Target, an HNH endonuclease (possibly just one domain of it): MREKLSLARLKELLSYSPETGAFTWLKNRGRITAGDFAGNLDTRGYVRIIIDGKKYRAHRLAWLYTHGKWPEDQIDHVNGNCSDNRLENLREATCSQNNFNKPLQKNNTSGVKGVYWHKGKQRWTAMCRVNGKRFTVGTFIELEKAAEAIRDFRKANHGSFARNS

Starting minibinder, 88 residues: SFKRELKIAKRLLKQLEELYKEVKELAKSGNEEAKRLASKIAQGISQIRNVIENDPNEDKFEPLAEMVRYVKRWLKRYRRLAKEAKKQ

Computed backbone of the complex, before any changes:
């Protein structure tokens, strides 16, 4: 109940592109120019948009825009990039998923080197550099499997002092 | 065509990064408009970077092309705003 912006008001003011993750303003309003990217990056990397004097996080607005109602839980960024508000990168977490995701969030910012989300395959892709060239180690449905695979690949191919550097 | 759009997108990103550096220097002098512009330019950099880095293949030509068109218009506008901010 804290978020009171209606779907109708949101669609009156802004257009959301699920494929790029961008919100753009539909109307000139004060200092706002129609067609401009809406929002600003905050220090934590989230996009915030001010609407009618209130601050909203763009990923939550994307959910409202797409599903017609506010999310009941937190919305996570699957690839860990808080400014990447493409629909495919957003998921709603339940209380159980929130507890499960806390360990994943400590290493889910793609802070595991060489692990990236591949949208076309809808899988985590593990990639590693060997002799300056990139190799795909594998693709995985679960982030933890991708992280395990790249860790094992690095142990086998880089030695301890070459890892992550 | 995808390859050409990706090249254009990477060129636009470089131009945004150059503009960001200019505006950040002006913001260091206490220019409040430059501080606000720097935040907006950083958002634009993030948006185009997300498209370039998260979609390296031809299946995503249409979102890439759309982002390129948006950023071209946006960059032109923000260059003008940065010039105006320098005048104070």
């Amino acid at each position: 109940m804290r978020e009171k912006l209606s779907l109708a008001r949101l669609k009156e003011l802004l257009s959301y592109s699920p494929e790029t993750g961008a919100f753009t303003w539909l109307k000139n309003r004060g200092r706002i120019t129609a067609g401009d990217f809406a929002g600003n990056l905050d220090t934590r990397g989230y996009v915030r948009i001010i609407i009618d004097g209130k601050k909203y996080r763009a990923h939550r607005l994307a959910w409202l825009y797409t599903h017609g109602k506010w999310p009941e839980d937190q919305i996570d960024h699957v690839n860990g990039n808080c400014s990447d508000n493409r629909l495919e990168n957003l998921r709603e977490a339940t209380c159980s998923q929130n507890n499960f995701n806390k360990p994943l969030q400590k290493n889910n910012t793609s802070g595991v080197k060489g692990v990236y989300w591949h949208k076309g395959k809808q899988r985590w892709t593990a990639m590693c550099r060997v002799n300056g060239k990139r190799f795909t180690v594998g693709t995985f449905i679960e982030l933890e499997k991708a992280a395990e695979a790249i860790r094992d690949f690095r142990k086998a191919n880089h030695g301890s002092f070459a890892r992550n550097s | 065509s995808f390859k050409r759009e990706l090249k254009i997108a990477k060129r636009l990103l470089k131009q945004l990064e150059e503009l960001y550096k200019e505006v950040k220097e002006l913001a260091k002098s206490g220019n409040e408009e430059a501080k606000r512009l720097a935040s907006k330019i950083a958002q634009g950099i993030s948006q185009i970077r997300n498209v370039i880095e998260n979609d390296p293949n031809e299946d995503k030509f249409e979102p890439l092309a759309e982002m390129v068109r948006y950023v071209k218009r946006w960059l032109k506008r923000y260059r003008r705003l940065a010039k105006e901010a320098k005048k104070q």

The site is mostly loops, with a few short strands. The binder's helices 2 and 3 lie across the target's Arg31 to Leu41 stretch, where several side chains meet the ring of target Phe37. Further along, the binder's Asn50 and Asn54 hydrogen-bond to a polar target loop carrying Asn81, Ser83 and Asp84. Nothing here comes from an assay: the structures are predictions, and each outcome is a computed judgment of the interface.

Every mutation is in the binder and is compared with the current lead, which at first is the starting design.

Round 1 is Tyr78→Gln, and it comes out far behind in the prediction. Tyr78, in helix 3, only grazes the target's Asp36, yet with Gln the complex cannot be modelled reliably. So slight a contact doesn't explain the loss. The ring may instead help hold the binder's own helices together.

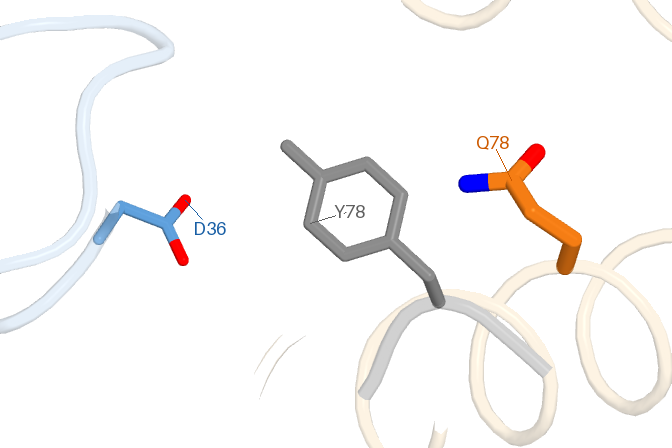
Tyr78→Gln near target Asp36, overlaid on the earlier pose, with the old side chain gray, the new one orange and target residues blue. Only one of the repeated predictions is pictured each time, with dashes for its possible hydrogen bonds; some don't hold up in repeat predictions, and the text doesn't count them.

Round 2, Lys40→Gln, leaves computed binding about level. From helix 2, the lysine hydrogen-bonds to the backbone of the target's Phe37 and Gly39, while the shorter, neutral glutamine just brushes target Asn40. Those bonds appear dispensable, perhaps because water can serve the same groups. Lys40 stays.

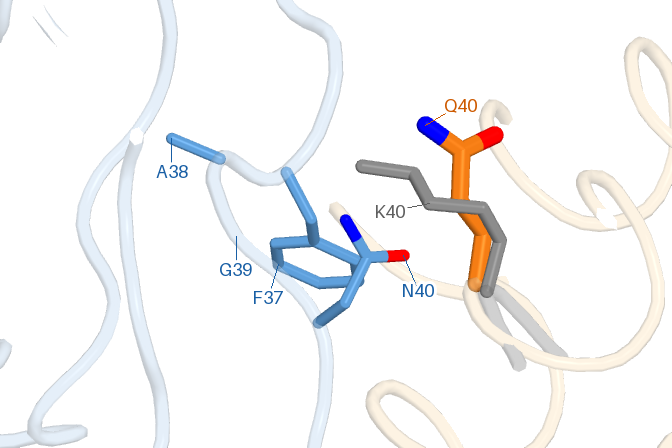
Lys40→Gln beside target Phe37, Ala38, Gly39 and Asn40.

In round 3, Val23→Ala makes no real difference to the prediction and is not kept. This helix 1 position has no lasting contact with the target as either residue.

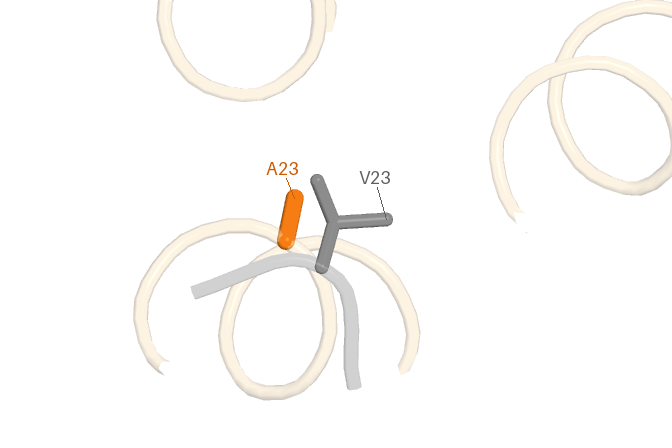
Val23→Ala, with no target residue near enough to draw.

Round 4 pairs Ala42→Thr/Tyr70→Leu, and the modelled interaction gets stronger. Position 42, in helix 2, skims the target's Leu41 both before and after. In helix 3, Tyr70 rests against target Thr24 and Phe37, whereas leucine makes only glancing contact with target Gly35. A smaller side chain might let the helix settle more comfortably, but the contacts show no obvious gain and neither mutation is tested alone. Both go into the current lead.

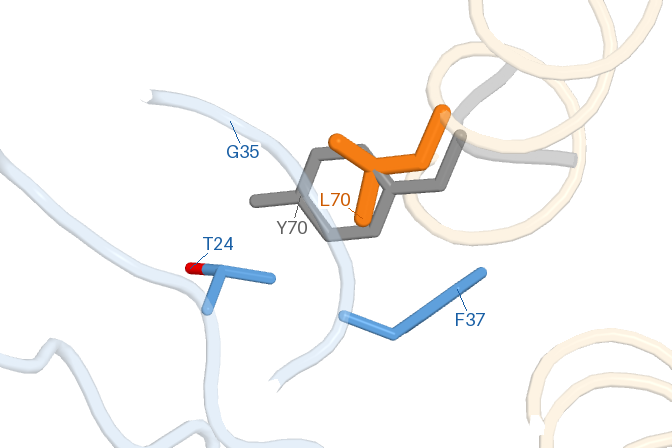
Tyr70→Leu with target Thr24, Gly35 and Phe37.

Val71→Asn/Arg73→Gln, in round 5, is expected to hurt badly and is discarded. These helix 3 residues lightly touch the target's Phe37 and Gly35, respectively, and the variant has no dependable docked arrangement. Asparagine is polar and a poor helix former, so it could disturb packing that valine supports. Losing the arginine could matter too.

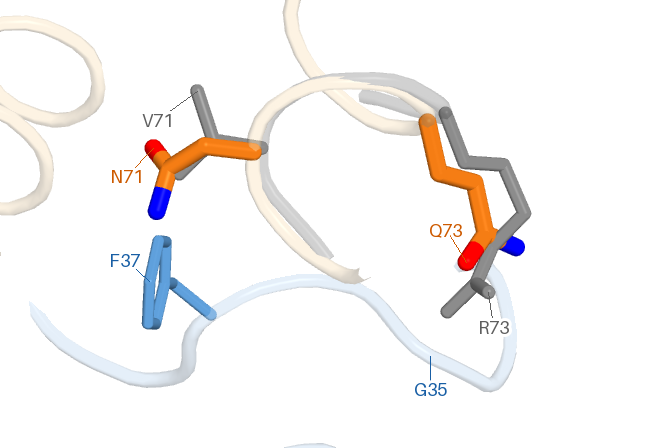
Val71→Asn/Arg73→Gln near target Gly35 and Phe37.

With Ser39→Thr in round 6, computed binding goes down. The helix 2 serine hydrogen-bonds to the target's Asn40, while threonine simply leans against it. Threonine still has a hydroxyl, but its extra methyl may keep that group from lining up with its partner. Ser39 is retained.

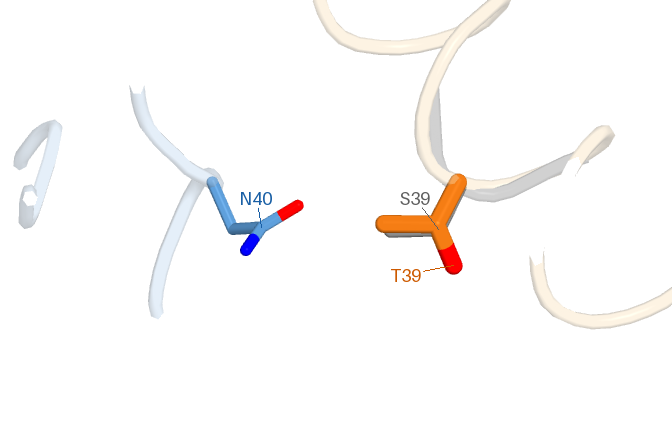
Ser39→Thr at target Asn40, with the old binder overlaid on the new pose.

Round 7 tries Arg77→Tyr, which is expected to be a weaker binder. Arg77, in helix 3, forms a salt bridge with the target's Asp36. Tyrosine has no positive charge to offer and scarcely reaches target Thr33. The binder's Gln43 and Leu70 pick up contacts with target Val47 and Thr24, respectively, but these apparently cannot make up for the lost charge pair. Arg77 stays.

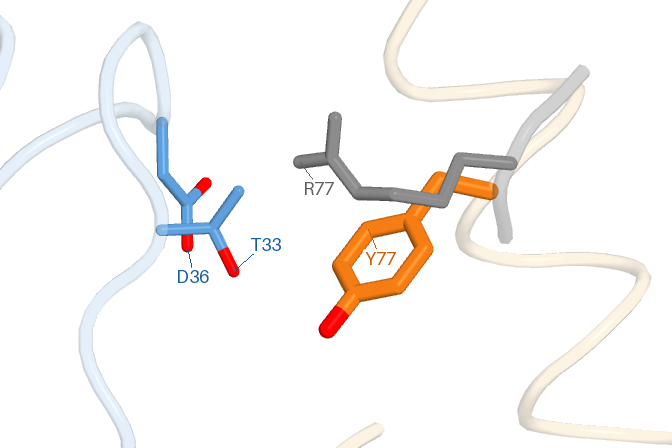
Arg77→Tyr with target Thr33 and Asp36.

Round 8, Gln47→Tyr/Arg73→Thr, falls far behind in the prediction and is dropped. Beforehand, Gln47 in helix 2 lies against the target's Phe37 and Arg73 just meets target Gly35. Afterwards there is no trustworthy placement to inspect. Tyrosine may crowd the space around that ring, or the branched threonine may unsettle helix 3. Rounds 5 and 8 both remove Arg73, which is suggestive, but each also changes something else.

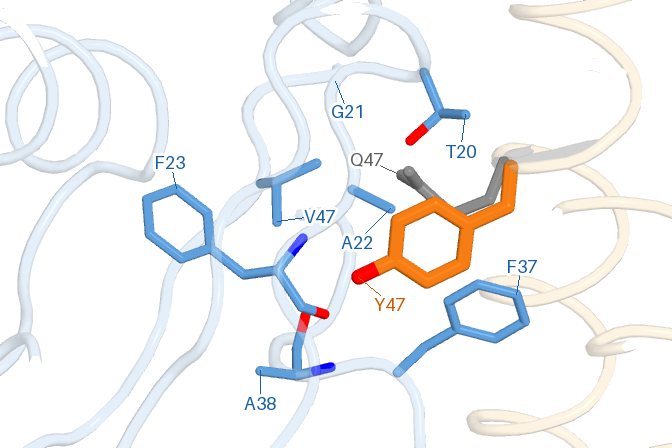
Gln47→Tyr overlaid on the earlier pose, among target residues including Thr20, Ala22, Phe37 and Val47.

In round 9, Gln43→Phe makes the modelled interaction much stronger. The helix 2 glutamine hydrogen-bonds to the backbone of the target's Ala38 and sits against target Gly39. Phenylalanine gives up that bond but spreads over the target's Phe37, Ala38, Gly39, Asn40, Leu41 and Val47. Glycine leaves room for a flat ring to approach the backbone, and covering the nonpolar side chains around it plausibly supplies the gain.

Elsewhere, the binder's Leu70 gains contact with target Thr24, while its Ser46 loses a hydrogen bond to target Ser83 and its Met67 slips off target Thr20. Phe43 joins the current lead.

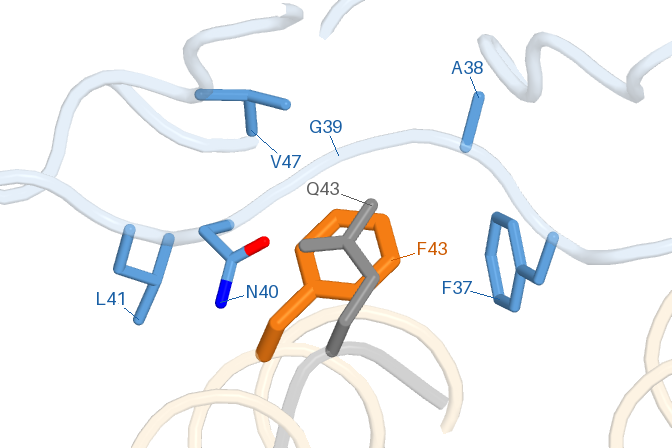
Gln43→Phe against target Phe37, Ala38, Gly39, Asn40, Leu41 and Val47.

Round 10 is Tyr78→Lys, and computed binding drops sharply. Tyr78 now has no consistent target contact, yet the lysine variant cannot be docked convincingly. As with glutamine, the interface offers no explanation, and a structural role for the tyrosine is a reasonable guess. It stays.

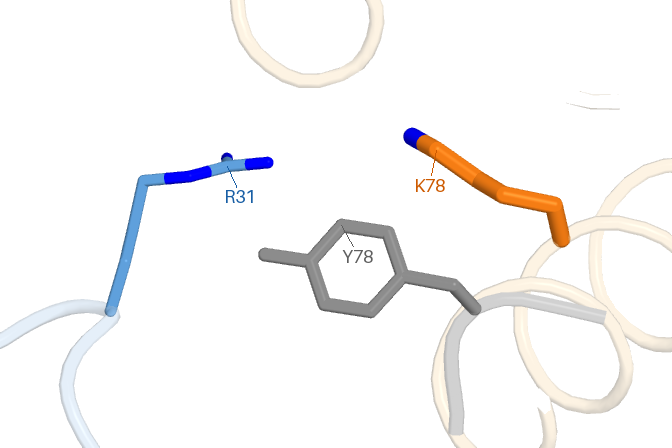
Tyr78→Lys near target Arg31, overlaid on the earlier pose.

Asp59→Arg/Glu66→Lys, round 11, comes out roughly even in the prediction. Position 59, in a binder loop, stays clear of the target. In helix 3, Glu66 hydrogen-bonds to target Ser17 and lies against target Thr20. Lysine keeps the Thr20 contact and trades the hydrogen bond for a salt bridge to target Glu19.

Meanwhile the binder's Glu58 ends up near the like-charged target Glu88, and its Asn54 loses contact with target Arg86. Gains and losses may cancel, and neither mutation is kept.

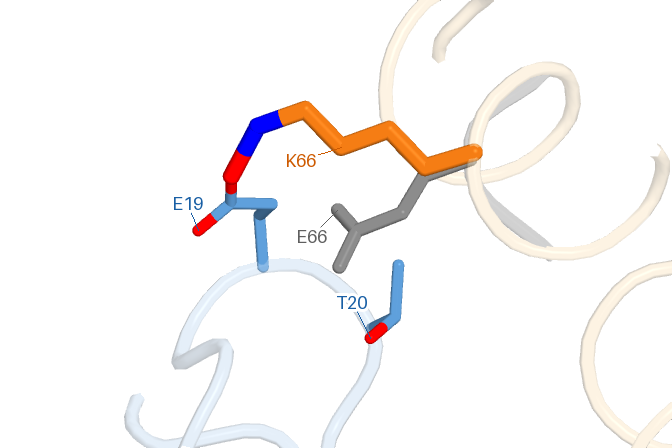
Glu66→Lys with target Glu19 and Thr20, the old binder overlaid on the new pose.

Round 12, Trp74→Phe, is expected to help. Both aromatic side chains press on the target's Phe37 from helix 3, and with phenylalanine the binder's Arg77 also settles against target Asp36. The smaller ring may fit more neatly while keeping the nonpolar contact, though the contacts alone don't establish that. Phe74 is carried into the current lead.

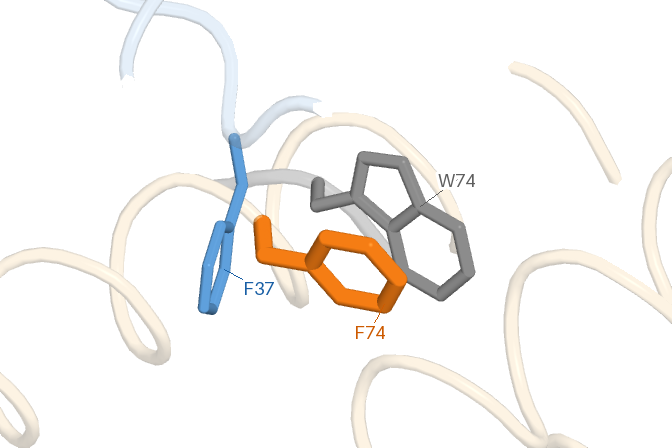
Trp74→Phe beside target Phe37.

Round 13 applies Tyr78→Lys to this new background, and it comes out far behind in the prediction. Again the tyrosine has no regular partner on the target, and again the variant has no reliable bound position. The need for Tyr78 thus seems to hold with either ring at position 74, and it is kept.

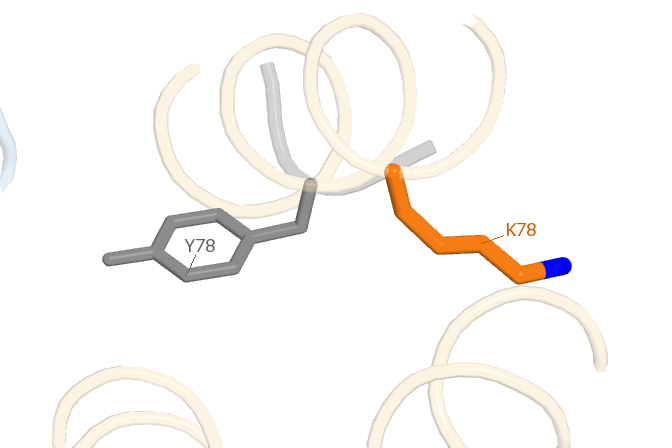
Tyr78→Lys overlaid on the earlier pose, with no target residue near enough to draw.

For Asn50→Gln in round 14, computed binding is essentially unchanged. The helix 2 asparagine hydrogen-bonds to the target's Asn81 and to both the side chain and backbone of target Ser83. Glutamine, one carbon longer, bonds to the backbone of target Thr20 and rests on target Asp84, while the binder's Met67 regains target Thr20. Either amide can evidently find partners here. Asn50 stays.

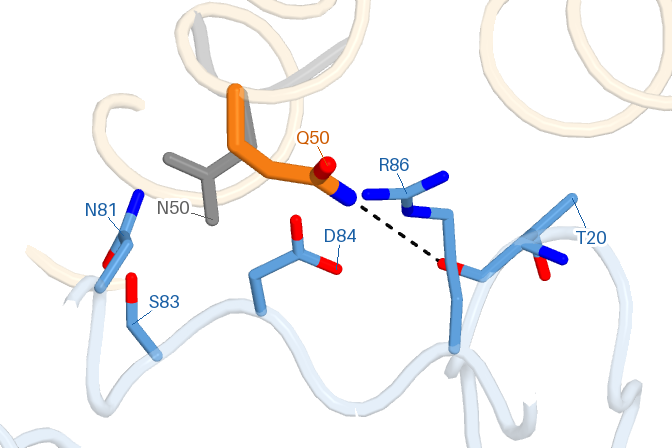
Asn50→Gln among target Thr20, Asn81, Ser83, Asp84 and Arg86.

Round 15, Phe43→His, is expected neither to help nor to hurt. Histidine covers less of the patch, keeping the target's Gly39, Asn40 and Val47, but it hydrogen-bonds to the backbone of target Ala38 as glutamine did. The binder's Asn50, Met67 and Val71 gain packing contacts, while its Lys40, Arg73 and Arg77 each lose a bond to the target backbone.

Since both rings do well where glutamine did less well, a flat ring may be what counts, with histidine's hydrogen bond offsetting its smaller surface. Phe43 remains.

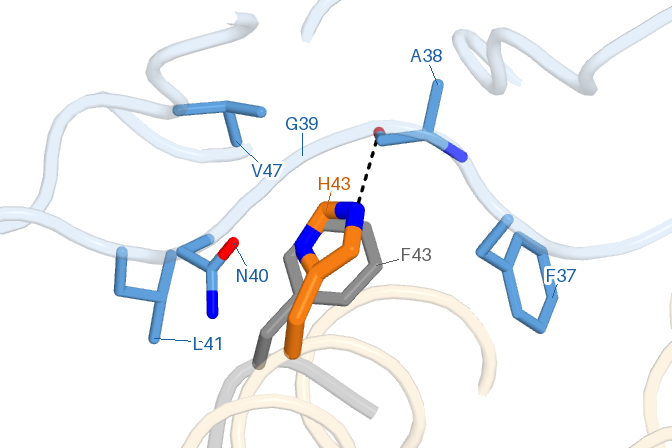
Phe43→His against target Phe37, Ala38, Gly39, Asn40, Leu41 and Val47.

In round 16, Asp55→Leu leaves the modelled interaction about as strong as before. This loop position goes from no lasting contact to a faint one with the target's Glu19, probably too little to reward a hydrophobic residue. The binder's Lys60 switches its salt bridge from target Glu88 to Glu19, and a few packing contacts come and go. The mutation is not adopted.

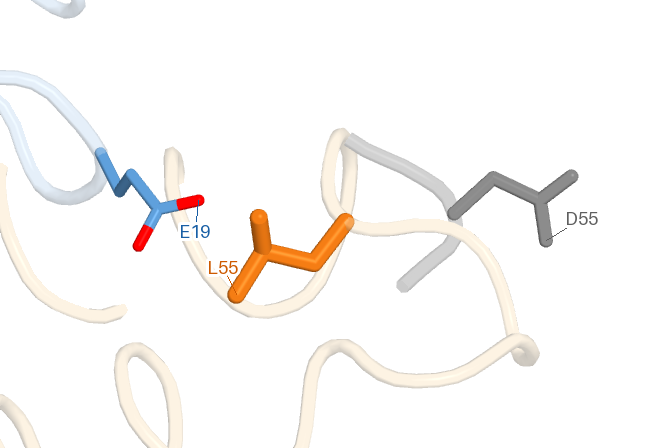
Asp55→Leu near target Glu19, with the old binder overlaid on the new pose.

Round 17, Val51→Thr/Glu66→Asp, ties with the current lead in the prediction and is not kept. Position 51, in helix 2, makes no steady contact either way. The shorter Asp66 loses the hydrogen bond to the target's Ser17 and hardly reaches target Thr20. The binder's Asn54 gains a hydrogen bond to target Arg86, and its Arg77 packs less closely on target Asp36. Together with round 11, this suggests that the Ser17 bond is optional.

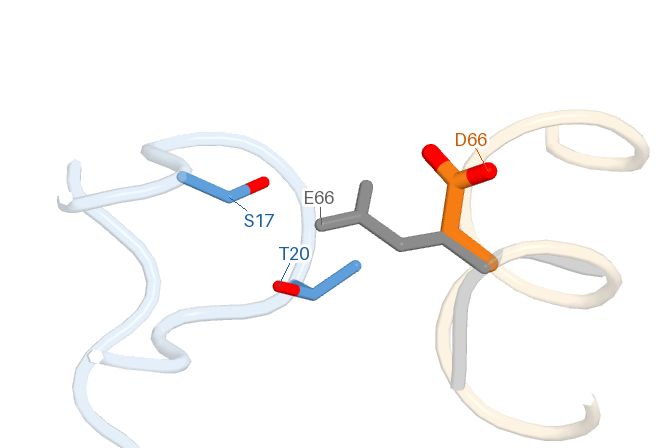
Glu66→Asp with target Ser17 and Thr20.

The best design overall is the one from round 12, carrying Ala42→Thr/Gln43→Phe/Tyr70→Leu/Trp74→Phe. It has a confidently modelled interface and is expected to be a much stronger binder than the starting design.

Final sequence: SFKRELKIAKRLLKQLEELYKEVKELAKSGNEEAKRLASKITFGISQIRNVIENDPNEDKFEPLAEMVRLVKRFLKRYRRLAKEAKKQ

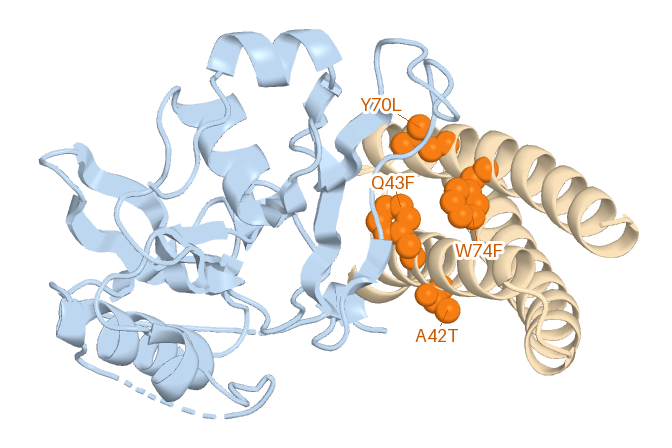
The final complex, with the target pale blue, the binder pale orange and the side chains that differ from the start as orange spheres.

Above all, the predictions favor covering the target's Phe37 to Leu41 stretch and Val47 with a flat ring at binder position 43, either Phe or His. Around target Phe37, they favor close packing from the binder's Gln47, Met67, Leu70 and Phe74. Bigger is not always better there: Phe beats Trp at 74, and Leu70 improves on Tyr when paired with Thr42.

Among the binder's polar contacts, the predictions favor a small hydroxyl at 39 for target Asn40, and arginine at 77 for target Asp36. Position 50 accepts either amide, and positions 40, 51, 55, 59 and 66 tolerate the changes tried without gaining from them.

The predictions argue against Thr at binder position 39, Tyr at 77, and especially Gln or Lys in place of Tyr78, despite its minimal target contact. They also disfavor Val71→Asn/Arg73→Gln and Gln47→Tyr/Arg73→Thr, so keeping Gln47, Val71 and Arg73 is the cautious choice until each is tested alone.